Mutating a minibinder against an Entamoeba actin-binding protein

The target is an Entamoeba actin-binding protein of the cofilin/tropomyosin family.

Target sequence: MNSFATLSADAAAQFKKFKIKRNPENCALILKINRSNSLIEVEEELDNTPLLDLQDYLPTTEPRFIVYSYKFETRDGRITYPLVLIYSSPTGINPQFSMIYTSCVASLQSSLPGVQRNYTVKDVEDLTDEWMIENLKKA

Starting binder sequence: GSVEEQAYDYLEELMEKYNAYYYVDRYMAVLRVDEAIRLYKEGKGAKSIEELKEKVKEIFEELRQ

Folding the sequences together gives this model.
């Protein structure tokens, strides 16, 4: 399946630095497709932003991708910082926008070494710790 | 600098090879690699880039276990 857009070189470089941030708790790269050049670009980088606060940075009328570094405690008490791709795809938006973003999810994830899972939200208000923990616990 | 880049590139290589982002404490990994780089630059730790990379591998192996 052909994707509309590819990760820009600048965004790939920023992601590489994002992976080794010294304070990796609740960090986000918000990515936006630039239709004029068919590139996926970093719109914003956020530090120390819990998922509830991340909601305020996301539009309800357009899709976005988010690379999120989440502080997660495993069942045996170990602290880890998994990297996940969140696809925010609000309902009731222009179907062409949704189709364009959806076409890019798999190729985008392949361009983000270390990100092995992607999750979709249809309502920005669903971005919560409970939601993330339920997803991370699934096999 | 290029010392930092080589050390962190090697750490990233190990993290990817072993799919370790989900079970190795990335915060502690970066902290300990930073310390190894600092000691290298002060002439108190590794004496070459190759020795520094060996230290990075030791750090990674300790954290993945």
């Amino acid at each position: 399946m052909n994707s509309f857009a590819t990760l820009s070189a600048d965004a790939a470089a920023q992601f590489k630095k994002f992976k080794i941030k010294r304070n990796p708790e609740n960090c986000a790269l918000i990515l936006k497709i630039n239709r004029s050049n068919s590139l996926i670009e970093v719109e914003e980088e956020l530090d120390n932003t819990p998922l509830l606060d991340l909601q305020d940075y996301l539009p309800t009328t357009e899709p976005r991708f988010i690379v999120y570094s989440y502080k997660f405690e495993t069942r045996d008490g170990r602290i880890t910082y998994p990297l996940v791709l969140i696809y925010s795809s609000p309902t009731g938006i222009n179907p062409q926008f949704s189709m364009i973003y959806t076409s890019c999810v798999a190729s985008l994830q392949s361009s983000l070494p270390g990100v092995q899972r992607n999750y979709t939200v249809k309502d920005v208000e669903d971005l919560t710790d409970e939601w993330m923990i339920e997803n991370l616990k699934k096999a | 600098g290029s010392v930092e880049e080589q050390a962190y590139d090697y750490l990233e290589e190990l993290m990817e090879k072993y799919n370790a982002y989900y079970y190795v404490d990335r915060y502690m990994a970066v902290l300990r690699v930073d310390e190894a780089i600092r000691l290298y630059k002060e002439g108190k730790g590794a004496k070459s880039i190759e020795e520094l990379k060996e230290k990075v591998k030791e750090i990674f192996e300790e954290l993945r276990q």

Every structure and every shift in binding described here is a computed prediction, unconfirmed by experiment.

We begin with Glu16→Trp, in the binder's first helix. The glutamate forms a salt bridge with target Lys19 and rests against target Pro113. Against the starting design, our running best, this variant loses on predicted affinity. It cannot be placed reliably on the target, so we can only infer that a bulky, neutral ring is a poor substitute for the charge pair.

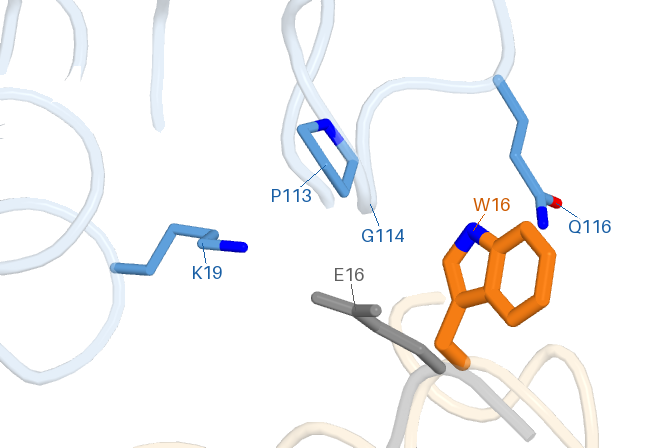
Glu16→Trp, with the old side chain in gray, the new one in orange, and target Lys19, Pro113, Gly114 and Gln116 in blue. In every panel, a dashed line is a polar contact in that particular model; some don't hold up in repeat predictions, and the text doesn't count them.

Next comes Tyr8→Phe/Tyr21→Glu/Tyr22→Glu. Tyr8, in the first helix, touches target Ile20. In the following loop, Tyr21 lies against target Lys19, Leu83 and Gly114, and Tyr22 against target Pro82 and Arg117. Carrying these mutations, the binder is predicted to be weaker than the running best. Its bound position is uncertain. Trading two loop rings for acids may sacrifice packing, but we cannot single out one mutation.

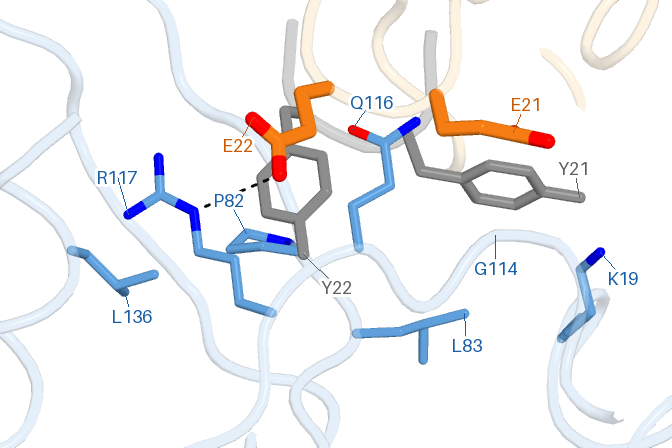
Tyr21→Glu/Tyr22→Glu near target Lys19, Pro82, Leu83 and Arg117.

With Glu16→Asp, we shorten the side chain that meets target Lys19 and Pro113 by one carbon. Set against the running best, its computed binding is far superior. Aspartate keeps both contacts, while binder Glu12 gains a salt bridge to target Lys16 and binder Tyr21 a hydrogen bond to target Lys19. Perhaps the shorter acid lets its neighbors settle closer while preserving the charge pair. We carry Asp16 forward.

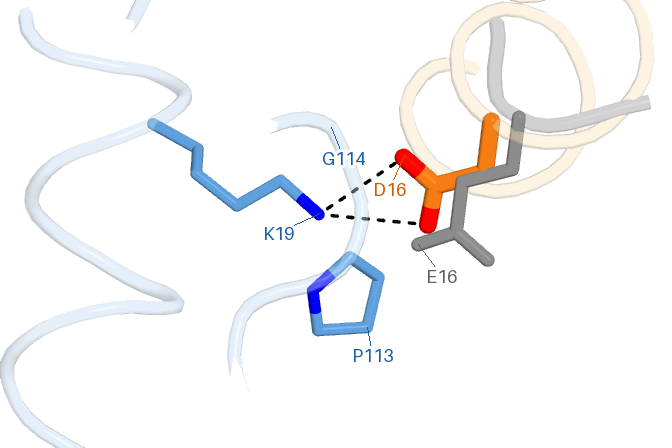
Glu16→Asp beside target Lys19, Pro113 and Gly114.

Now consider Asp9→Arg/Arg26→Trp. Asp9 pairs with target Lys16. Arg26, in the second helix, hydrogen-bonds to target Ser69 and the backbone of target Lys19 and Tyr81, and touches target Leu83. Should these mutations be adopted, the target is expected to be held far more weakly. No dependable bound arrangement emerges. Plausibly, Arg9 repels the lysine and tryptophan cannot reproduce arginine's hydrogen bonds.

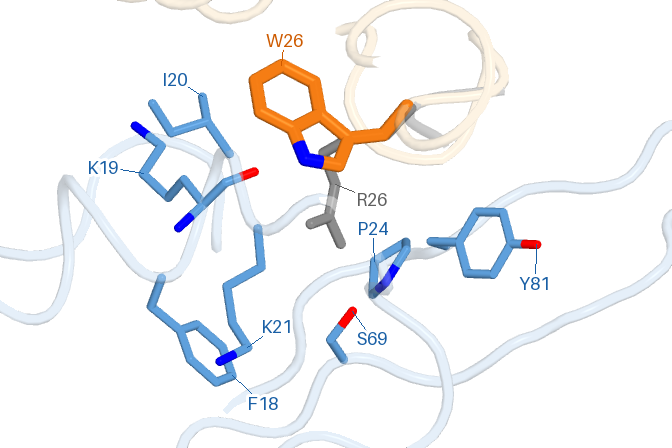
Arg26→Trp, overlaid on the earlier design's pose, among target Lys19, Ile20, Ser69 and Tyr81.

Take Tyr21→Thr/Tyr22→Val/Asp34→Tyr. Tyr21 contacts target Lys19, Leu83 and Gly114. Tyr22 now touches target Pro82, Gln116 and Arg117 and hydrogen-bonds to the backbone of target Leu83 and Gln116. Asp34, in the second helix, pairs with target Arg22. Against the running best, this variant loses heavily on predicted affinity. Its new contacts are uncertain, though removing two rings and a salt bridge may strip away too much.

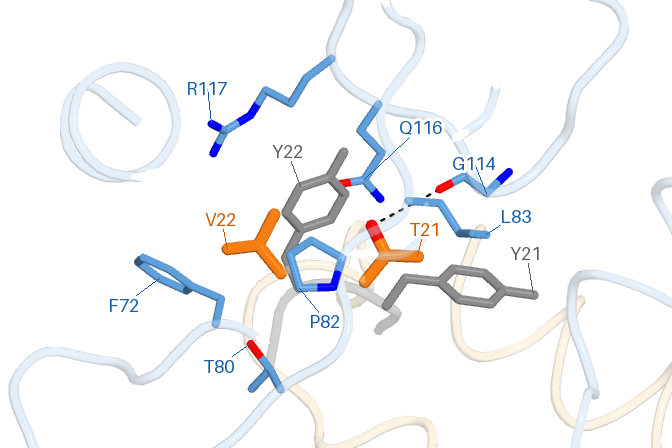
Tyr21→Thr/Tyr22→Val facing target Pro82, Leu83, Gly114 and Gln116.

Tyr21→Met changes only the ring that sits against target Lys19, Leu83 and Gly114 and hydrogen-bonds to that lysine. Carrying methionine, the binder is modelled as much weaker than the running best. The three packing partners remain, the hydrogen bond goes, and binder Glu12 adds packing against target Lys16. These modest changes do not explain so large a loss.

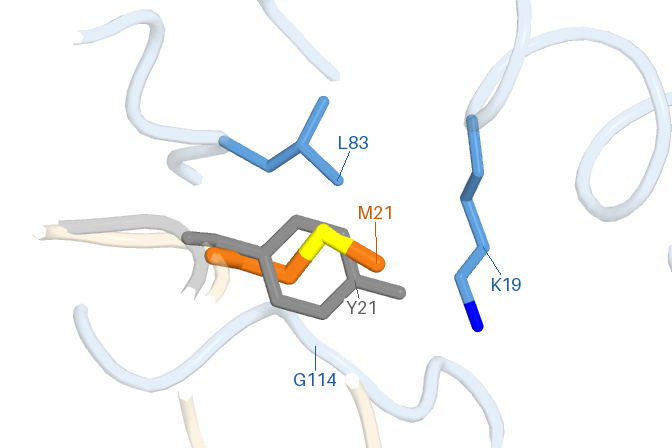
Tyr21→Met against target Lys19, Leu83 and Gly114.

Tyr8→Met/Tyr22→Glu replaces the ring on target Ile20 and the ring on target Pro82, Gln116 and Arg117. Set against the running best, this design's predicted binding is superior. Met8 still touches Ile20. Glu22 gives up the tyrosine's hydrogen bonds to the target backbone, but stays against Pro82 and Arg117 and forms a salt bridge with the latter. That charge pair may help, although neither mutation is tested alone. We keep both.

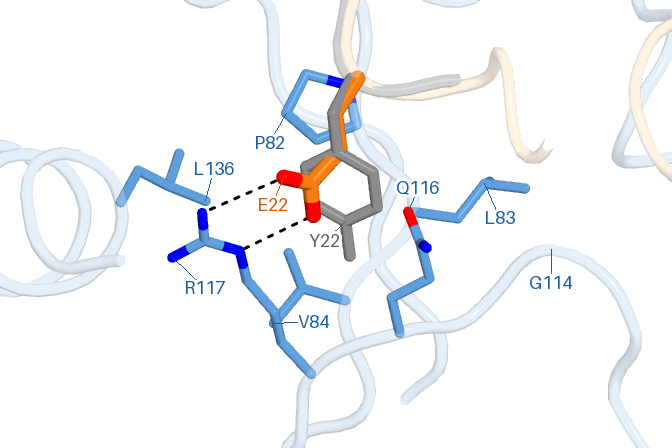
Tyr22→Glu near target Pro82, Gln116 and Arg117.

At the binder's C-terminus, Gln65→Glu alters a residue that only grazes target Arg78. Should it be adopted, the target is expected to be held about equally tightly. Glu65 makes a backbone hydrogen bond to Arg78, which presumably needs no particular side chain. Gln65 stays.

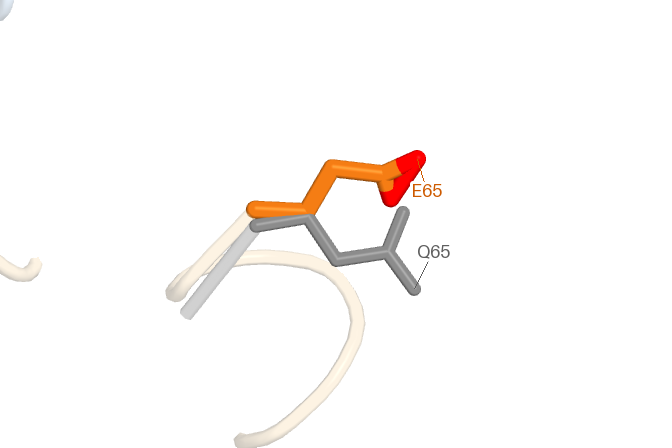
Gln65→Glu, with no target residue near enough to draw.

Arg26→Ala/Asp34→Lys changes the arginine bonded to target Lys19, Ser69 and Tyr81, and the acid paired with target Arg22. Against the running best, this variant loses by a wide margin on computed affinity. Ala26 touches only target Ile20, and Lys34 finds no lasting partner. Other contacts shift, with binder Met8 leaving target Ile20. The missing hydrogen bonds and the reversed charge could both contribute.

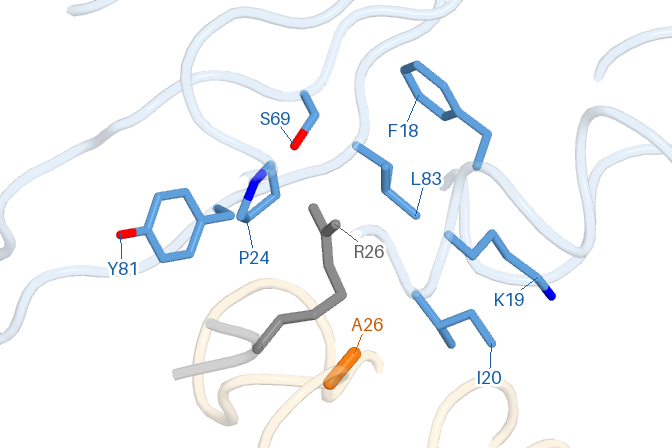
Arg26→Ala among target Lys19, Ile20, Ser69 and Tyr81.

In Tyr27→Thr/Leu63→Val, the second-helix tyrosine lies against target Pro24 and Tyr81, while the third-helix leucine just brushes target Arg78. Carrying this pair, the binder is predicted to be weaker than the running best. Thr27 keeps both partners, and Val63 has no consistent contact. Threonine may cover that patch less fully than a ring, but the two effects are not separated.

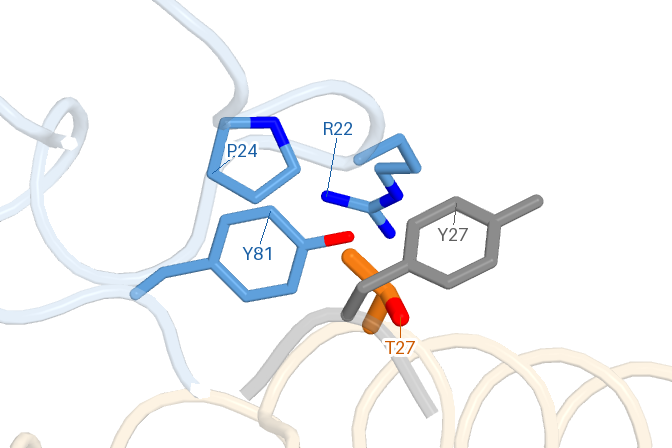
Tyr27→Thr beside target Arg22, Pro24 and Tyr81.

Glu4→Asp/Asn19→His combines a first-helix position that has no regular target contact with a loop residue resting on target Gln116. Set against the running best, its modelled binding is practically indistinguishable. Asp4 also lacks a partner, and His19 only skims Gln116, suggesting that neither position contributes much. We keep neither mutation.

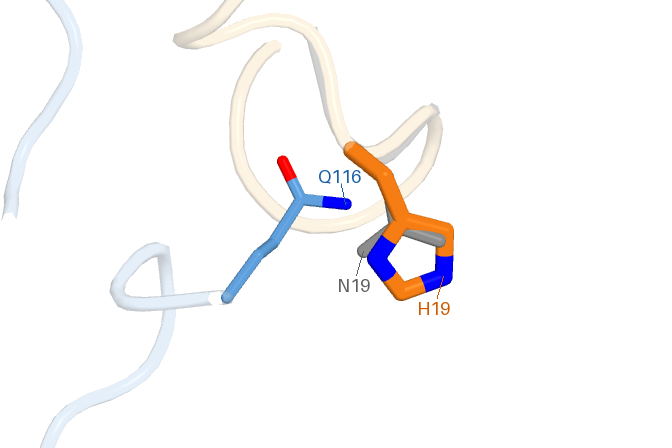
Asn19→His next to target Gln116.

Asp9→Phe/Asp25→Arg replaces two acids, one paired with target Lys16 and one in the loop, at the fringe of target Ile79 and Tyr81. Should these be adopted, the predicted hold on the target becomes far weaker. The binder has no trustworthy placement. Making it more positive may be costly against a surface so rich in lysine and arginine.

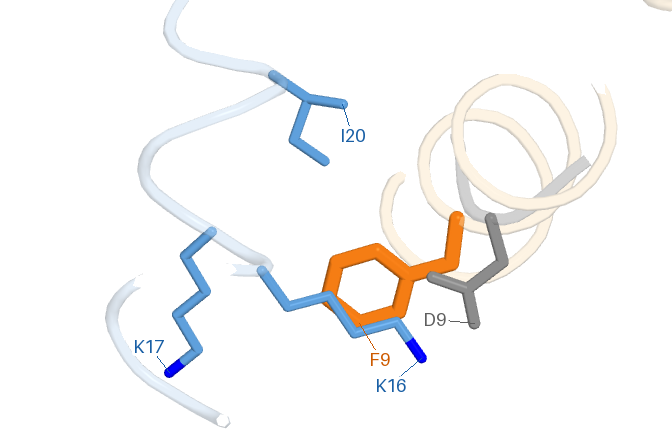
Asp9→Phe near target Lys16, Lys17 and Ile20.

Now look at Asp16→Glu/Tyr21→Phe/Tyr27→Pro. Asp16 pairs with target Lys19, Tyr21 touches target Lys19, Leu83 and Gly114, and Tyr27 meets target Pro24 and Tyr81. Against the running best, the variant loses badly on predicted affinity. All three positions keep those partners, though binder Glu22 leaves target Pro82. Glutamate has already fared worse than aspartate at position 16, and proline may also strain the second helix.

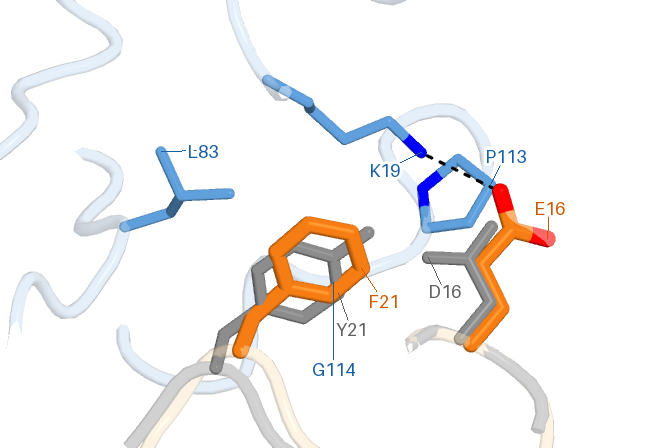
Asp16→Glu/Tyr21→Phe with target Lys19, Leu83, Pro113 and Gly114.

Asp25→Met changes just the loop acid that lightly brushes target Ile79 and Tyr81. Carrying it, the binder is expected to be much weaker than the running best. No reliable complex is obtained, and such slight contacts cannot explain the drop. The aspartate might stabilize the turn into the second helix, or supply useful negative charge.

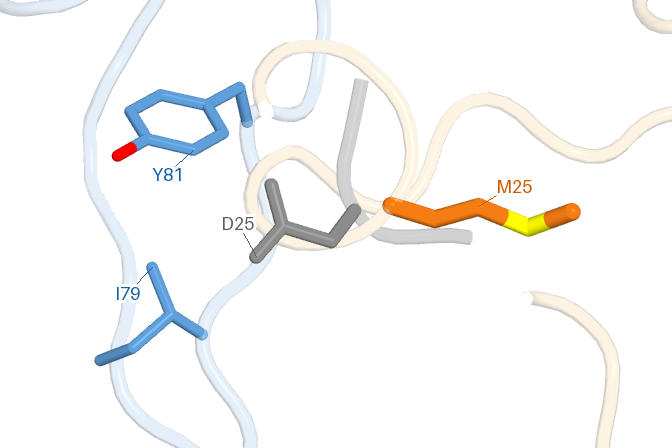
Asp25→Met, overlaid on the earlier design's pose, near target Ile79 and Tyr81.

Tyr21→His/Arg26→Asp/Tyr27→Trp alters the ring on target Lys19, Leu83 and Gly114, the arginine bonded to target Lys19, Ser69 and Tyr81, and the ring on target Pro24 and Tyr81. Set against the running best, its computed binding is far inferior. We cannot assign new contacts with confidence. Aspartate cannot donate arginine's hydrogen bonds, which makes it a suspect, though the other mutations may share the blame.

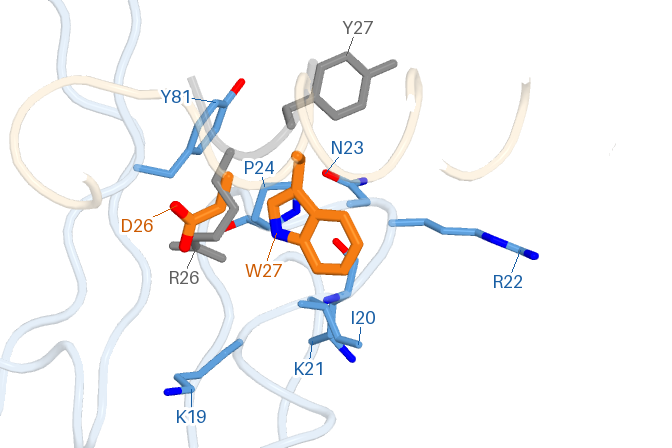
Arg26→Asp/Tyr27→Trp, overlaid on the earlier design's pose, by target Lys19, Arg22, Pro24 and Tyr81.

Glu22→Arg reverses the charge of the residue that touches target Pro82 and pairs with target Arg117. Should it be adopted, the target is predicted to be held more weakly. The new arginine makes backbone hydrogen bonds with target Thr80 and Leu136, but brings its positive charge close to Arg117. Replacing attraction with repulsion probably outweighs those bonds.

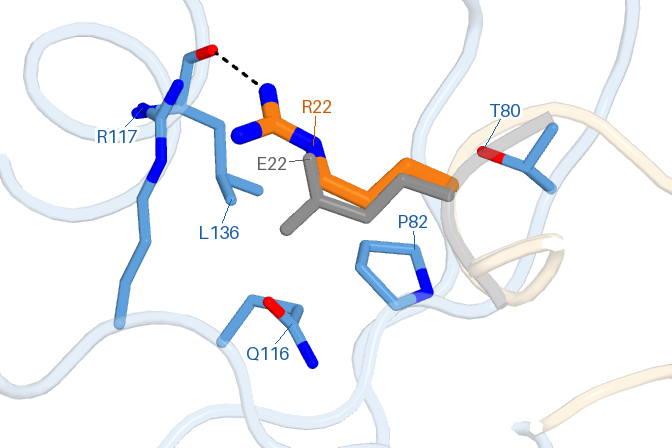
Glu22→Arg among target Thr80, Pro82, Arg117 and Leu136.

Tyr21→Val puts a small, branched side chain where the ring meets target Lys19, Leu83 and Gly114. Against the running best, this variant roughly ties on predicted affinity. Valine retains Leu83 and Gly114, and binder Glu12 picks up target Ile20. So the ring appears dispensable here, and the contacts leave open why methionine fared so poorly in an earlier background. Tyr21 stays.

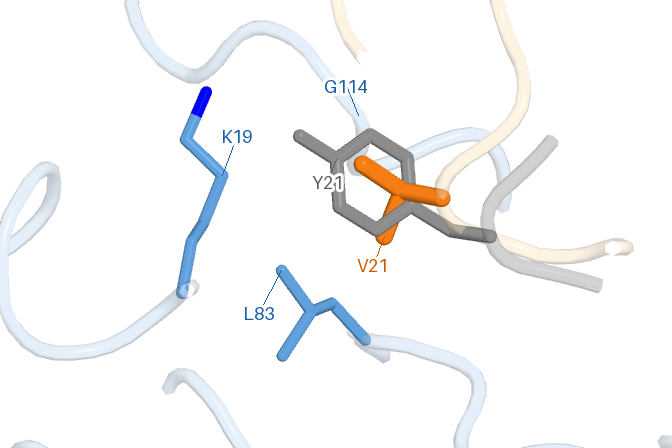
Tyr21→Val against target Lys19, Leu83 and Gly114.

Asp9→Gln/Glu12→Ile/Asp34→Trp replaces three salt-bridging acids: Asp9 pairs with target Lys16, Glu12 with target Lys16 and Lys19, and Asp34 with target Arg22. Carrying these mutations, the binder is predicted to be stronger than the running best. Gln9 hydrogen-bonds to Lys16, Ile12 nestles against target Lys16 and Ile20, and binder Trp34 and Tyr27 both lean on target Arg22. Lysine and arginine have long hydrocarbon stems, so packing may more than repay the lost charge pairs. The credit belongs to the group, and we keep all three.

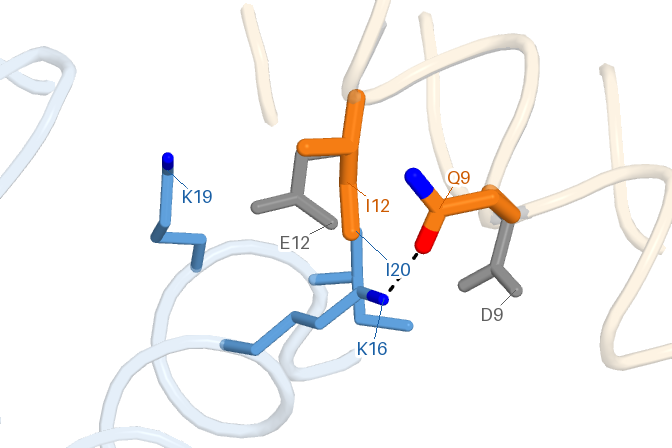
Asp9→Gln/Glu12→Ile facing target Lys16, Lys19 and Ile20.

That gives us the best design overall, Tyr8→Met/Asp9→Gln/Glu12→Ile/Glu16→Asp/Tyr22→Glu/Asp34→Trp. It is predicted to bind far better than the start, and its interface is modelled with confidence.

Final binder sequence: GSVEEQAMQYLIELMDKYNAYEYVDRYMAVLRVWEAIRLYKEGKGAKSIEELKEKVKEIFEELRQ

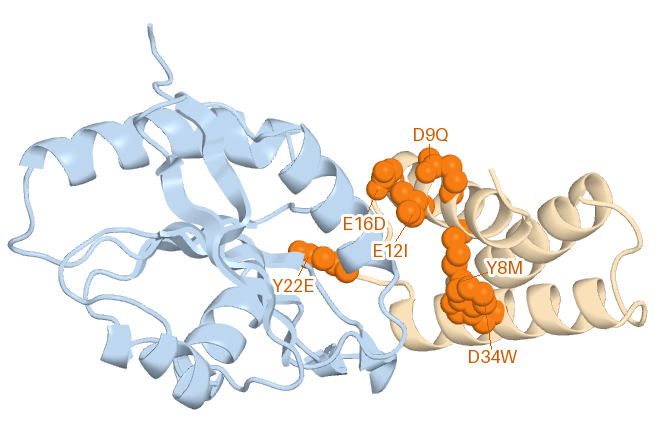
The final complex, with the target in pale blue, the binder in pale orange, and side chains that differ from the start as orange spheres.

So what does this target want? The predictions favor well-placed acids: a short aspartate at binder position 16 for target Lys19, the clearest single improvement, and glutamate at 22 for target Arg117. They favor keeping binder Arg26, with its hydrogen bonds to target Ser69 and the target backbone. Every design lacking it fares far worse, although each also carries other mutations.

Around those polar contacts, the predictions favor nonpolar packing. Binder Met8, Ile12 and Val30 gather on target Ile20, while binder Tyr27, Val30 and Trp34 cover target Arg22, with the tyrosine also reaching target Pro24 and Tyr81. In that company, a neutral glutamine at position 9 serves target Lys16, so not every positive charge needs an opposing acid. Position 21 takes tyrosine or valine against target Leu83 and Gly114.

In the binder, the predictions argue against tryptophan or the longer glutamate at 16, methionine at 21 and arginine at 22. Less directly, they discourage positive charges at 9 and 34, and threonine or proline at 27. And they favor leaving Asp25 in place, however little of the target it touches.